Designing a nanobody against a putative bacterial nucleotidyltransferase

The target is a putative nucleotidyltransferase from bacteria: MKASEALDLHREEIRRIILANKAENPRVFGSVATGLDDEDSDLDILLDPTDGMDLFDLNGLANDLEELLHVSVDVITERSIRPRFRDSILSSTRPL

The starting nanobody, numbered sequentially along its chain: QVQLVESGGGLVQAGDSLTLSCAASGRSIKRYNMGWFRQHPGKEREFVASISKLYGSIYYADSVKGRFTISRDDVKNMVYLQMNSLKPEDTAVYYCAADGSLFGSDDAGEYDYWGQGTQVTVSS

All structures and binding outcomes here are computed predictions, untested by experiment.

1. What happens with Y55->P in the binder's CDR2 loop and L102->F in CDR3? The variant is predicted to bind far worse than the start. Y55 originally hydrogen-bonds to the target's G30 backbone and S92, while L102 rests against target F29, D74 and I76. Proline cannot reproduce those bonds, and phenylalanine may crowd the leucine's site, but no reliable complex emerges to show which matters.

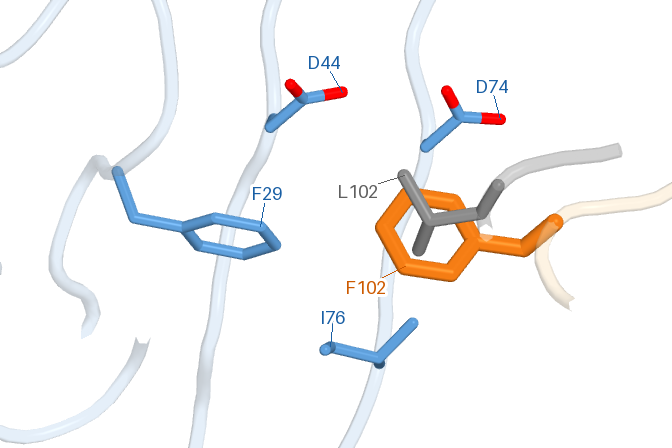
L102->F beside target F29, D44, D74 and I76, with the old side chain gray, the new one orange and target residues blue. These views use one predicted model apiece and draw its polar contacts as dashes; some don't hold up in repeat predictions, and the text doesn't count them.

2. How does G104->D in CDR3 fare? It is predicted to boost binding. Aspartate keeps glycine's backbone hydrogen bond to target R82 and adds a salt bridge to target R84, a charge pairing that probably explains the gain. Binder S57 also gains hydrogen bonds to R84, while binder F103 loses contact with target I81. The mutation is carried forward.

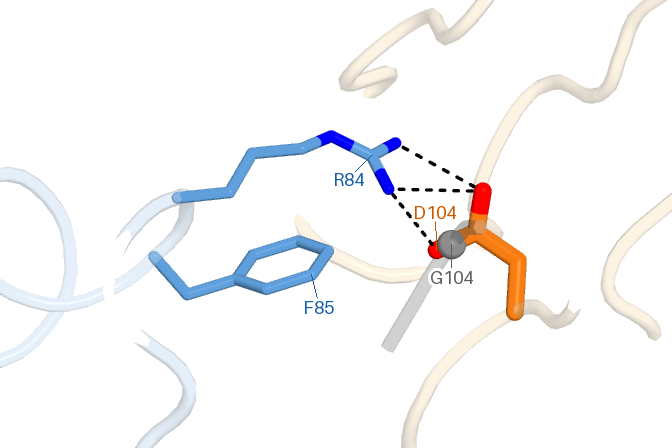
G104->D near target R84 and F85.

3. What does Y55->F do? Predicted binding diminishes relative to the best design so far. The ring still lies against target S88 and I89, but the hydrogen bonds to G30 and S92 vanish, along with the packing against G30. Since only the hydroxyl is removed, it appears to be a useful anchor.

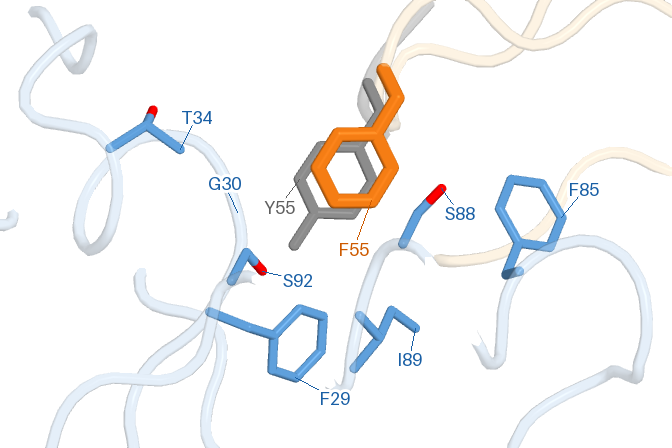
Y55->F among target G30, S88, I89 and S92.

4. What if Y55->F comes with S57->E, also in CDR2? This variant is predicted to bind far worse, with no dependable placement on the target. Beyond deleting the tyrosine hydroxyl, it replaces a serine that hydrogen-bonds to target R84 and touches F85. The drop exceeds that of Y55->F alone, suggesting that glutamate fits poorly despite the nearby positive charge.

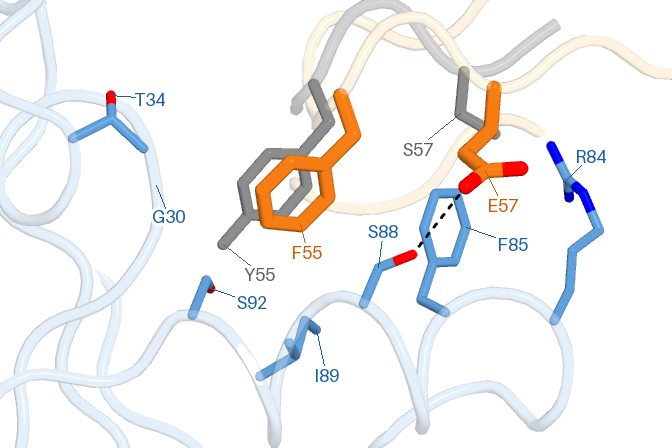
Y55->F and S57->E with target G30, R84, F85 and S92.

5. Where do R31->N in CDR1 and Y59->Q in CDR2 lead? Together they are predicted to boost binding. Position 31 trades a salt bridge with target D40 for hydrogen bonds to D38 and S41, so a short amide may suit this polar loop. Q59 settles against target R84, which tyrosine only grazed, while binder L54 loses contact with target F29 and I89. Neither mutation can be credited alone, and both are kept.

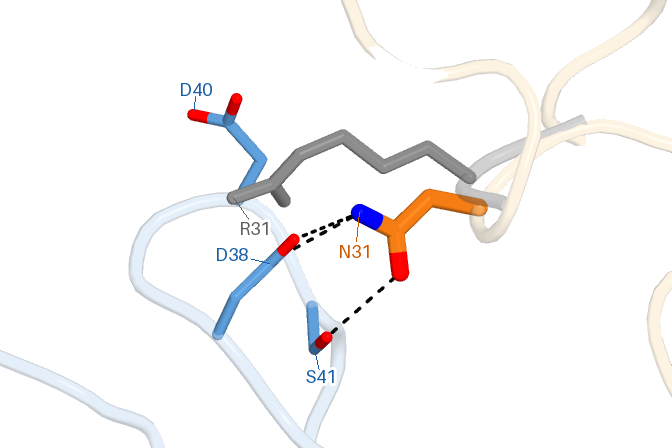
R31->N near target D38, D40 and S41, with the old binder overlaid on the new pose.

6. How do L102->Y and D104->E affect the design? Predicted binding diminishes sharply, and the pose becomes uncertain. Tyrosine may be too bulky where leucine meets target F29, D74 and I76. Glutamate keeps the charge that pairs with target R84, but its extra length could misplace it.

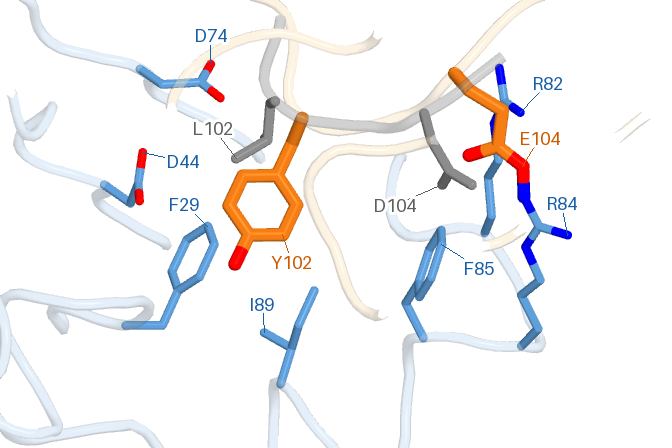
L102->Y and D104->E with target F29, D74, R82 and R84.

7. What about N31->Y with F103->Q in CDR3? The pair is predicted to bind much worse, leaving no trustworthy complex. It removes the amide that bonds to target D38 and S41 and the ring that lies against target R82, F85 and I89. Polar glutamine seems a poor match for that largely hydrophobic patch, though either mutation could be responsible.

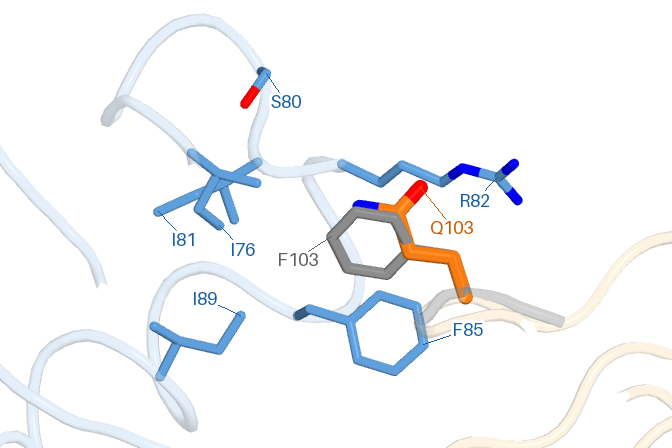
F103->Q near target R82, F85 and I89, with the variant overlaid on the earlier design's pose.

8. What follows from N31->R with Y55->F? Binding is predicted to diminish. Arginine gives up the bonds to target D38 and S41, reaching the D40 backbone, D42 and S72 instead. F55 lacks the bonds to target G30 and S92, and binder D104 loses its backbone bond to target R82. Since Y55->F was already unfavorable alone, arginine's share is unclear.

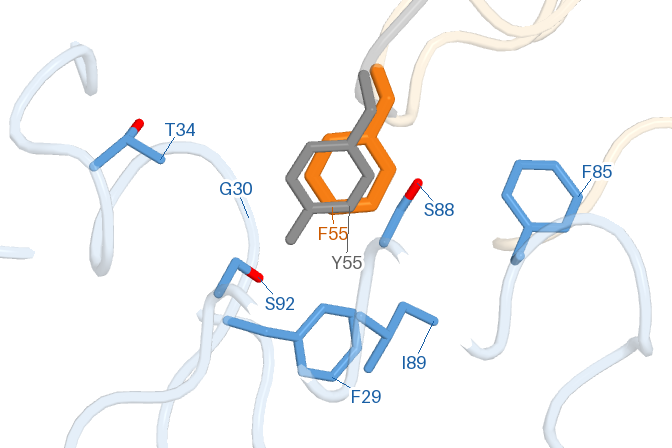
Y55->F beside target G30, S88, I89 and S92.

9. How does K30->A in CDR1 fare alongside Y55->I? The variant is predicted to bind far worse and cannot be placed reliably. Alanine cannot supply lysine's salt bridge to target D38 or its side-chain hydrogen bonding near the L36 backbone. Isoleucine has neither tyrosine's ring nor its hydroxyl, so separate anchors probably go at once.

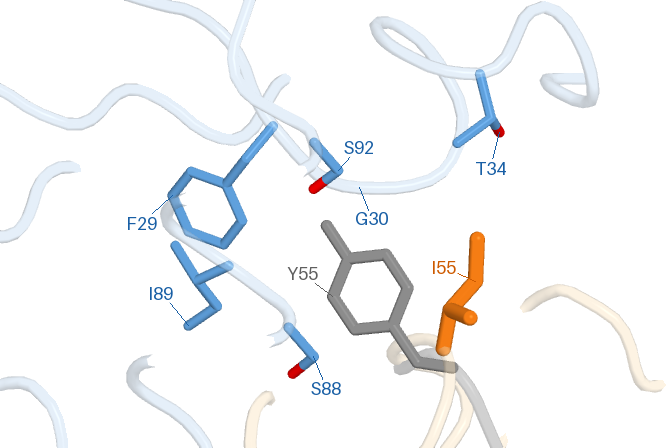
Y55->I amid target G30, S88, I89 and S92.

10. What comes of N31->S with D104->Y? They are predicted to diminish binding greatly, with no clear pose. Tyrosine removes the charge facing target R84, and serine may be too short to link target D38 and S41 as asparagine does.

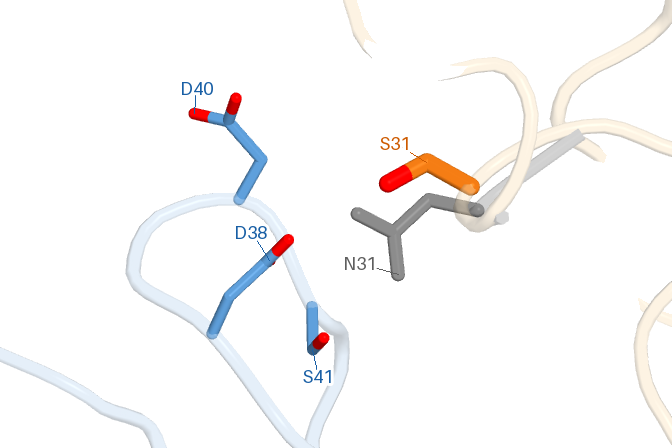
N31->S near target D38, D40 and S41, with the variant superimposed on the earlier design's pose.

11. What do Y55->W and L102->M bring? Predicted binding is far worse. Tryptophan still covers target S88, I89 and S92 but makes no hydrogen bond to G30 or S92. Methionine keeps leucine's partners and adds target D44, while binder N31 slips off target D40. The missing hydrogen bonds may contribute, but the contacts do not fully explain so large a drop.

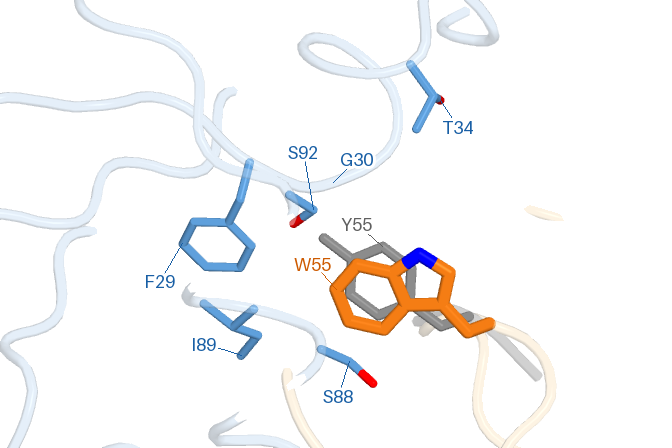
Y55->W with target G30, S88, I89 and S92.

12. And Y55->Q with S57->Y? This variant is predicted to bind much worse, and its placement is unreliable. Glutamine can form hydrogen bonds but lacks the ring that rests on target S88 and I89. Replacing S57 may also disturb its bonds to target R84, though the effects cannot be separated.

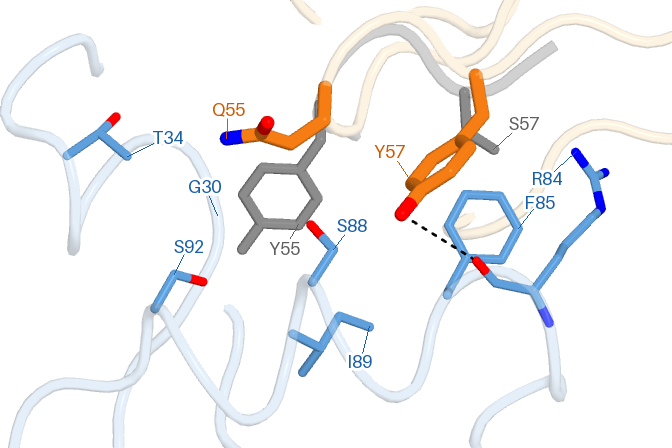
Y55->Q and S57->Y near target R84, F85, S88 and S92.

13. What is the effect of I58->W in CDR2 with L102->I? The pair is predicted to diminish binding. Position 58 only brushes target R84 before and after, and isoleucine meets target F29, D74 and I76 just as leucine does. The contacts leave this result unexplained.

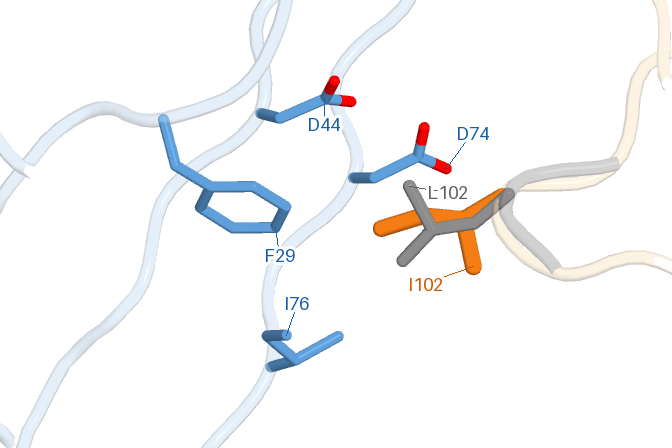
L102->I beside target F29, D44, D74 and I76.

14. How about S57->F with G100->R in CDR3? The variant is predicted to bind better. F57 exchanges serine's hydrogen bonds for packing across target R84, F85 and S88. Where glycine hardly reached target D42, R100 forms salt bridges with D40 and D42 and bonds to the D40 backbone. Binder Y55 swaps its bond to the target's G30 backbone for one to the S88 backbone. Broader packing, charge pairing or both may account for the gain, and both mutations are kept.

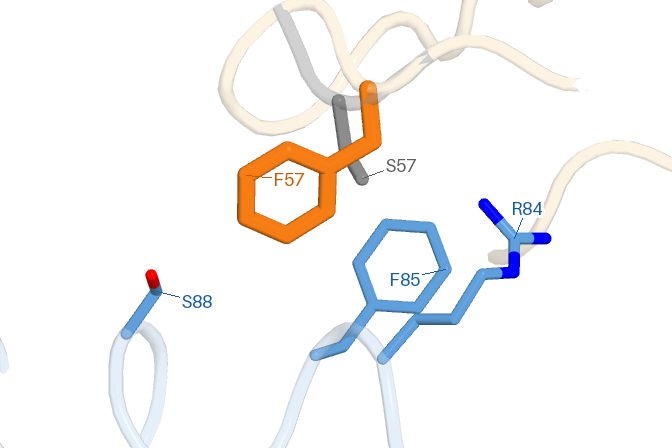
S57->F with target R84, F85 and S88.

15. What does F103->L do by itself? It is predicted to diminish binding steeply. Leucine still touches target R82 and F85 but no longer reaches I81 or I89, and binder Y55 loses its bond to the target's S88 backbone. Hydrophobicity alone seems insufficient without the ring's breadth.

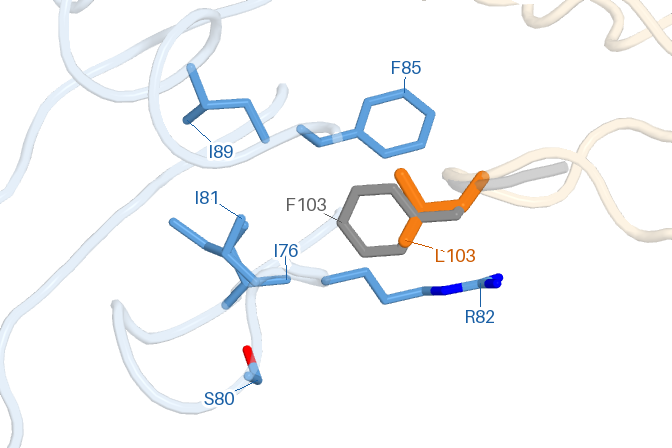
F103->L among target I81, R82, F85 and I89.

16. What if N31->R and Q59->Y restore those starting residues? Predicted binding is far worse than for the best design so far. Arginine pairs with target D40 and gives up the bonds to D38 and S41, while tyrosine only skims target R84. Binder R27 loses its salt bridge to D40, and binder R100 its bond to that residue's backbone, suggesting that the arginines compete for one site.

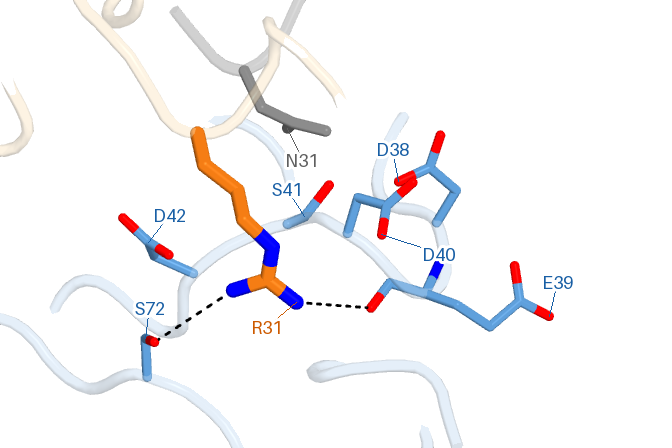
N31->R near target D38, D40, S41, D42 and S72.

The best design overall carries R31->N, S57->F, Y59->Q, G100->R and G104->D, and is predicted to bind far better than the start: QVQLVESGGGLVQAGDSLTLSCAASGRSIKNYNMGWFRQHPGKEREFVASISKLYGFIQYADSVKGRFTISRDDVKNMVYLQMNSLKPEDTAVYYCAADRSLFDSDDAGEYDYWGQGTQVTVSS

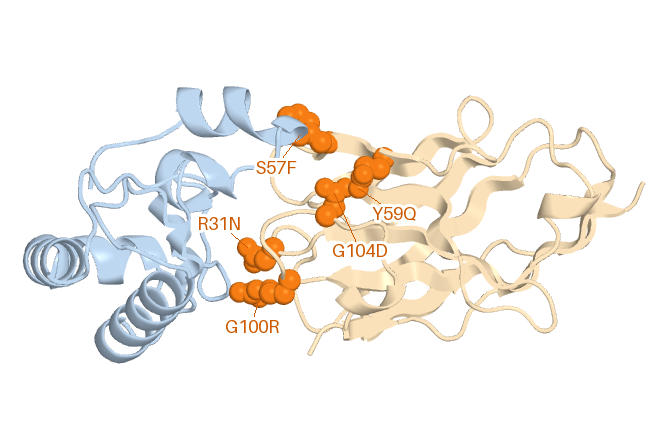
The final complex, with the target pale blue, the binder pale orange and side chains that differ from the start as orange spheres.

The predictions favor aromatic binder residues over the target's F85, S88 and I89. The clearest cases are phenylalanine at 103, broad enough to span I81 and I89, and tyrosine at 55, whose hydroxyl reaches S92. Phenylalanine at 57 also fits, though its support comes from a paired mutation. Target R84 favors an aspartate at binder position 104, with glutamine at 59 alongside.

Along the target's acidic D38 to D42 loop, the favored design places positive binder residues R27, K30, K53 and R100 around a neutral, hydrogen-bonding N31. Leucine remains the best-supported choice at 102, against target F29 and I76, although its replacements all came with other mutations.

The predictions argue against replacing Y55 or shrinking F103 and, less directly, against glutamate at 57 or an extra arginine at 31. A complementary charge seems to help only where it can reach a partner without displacing useful contacts.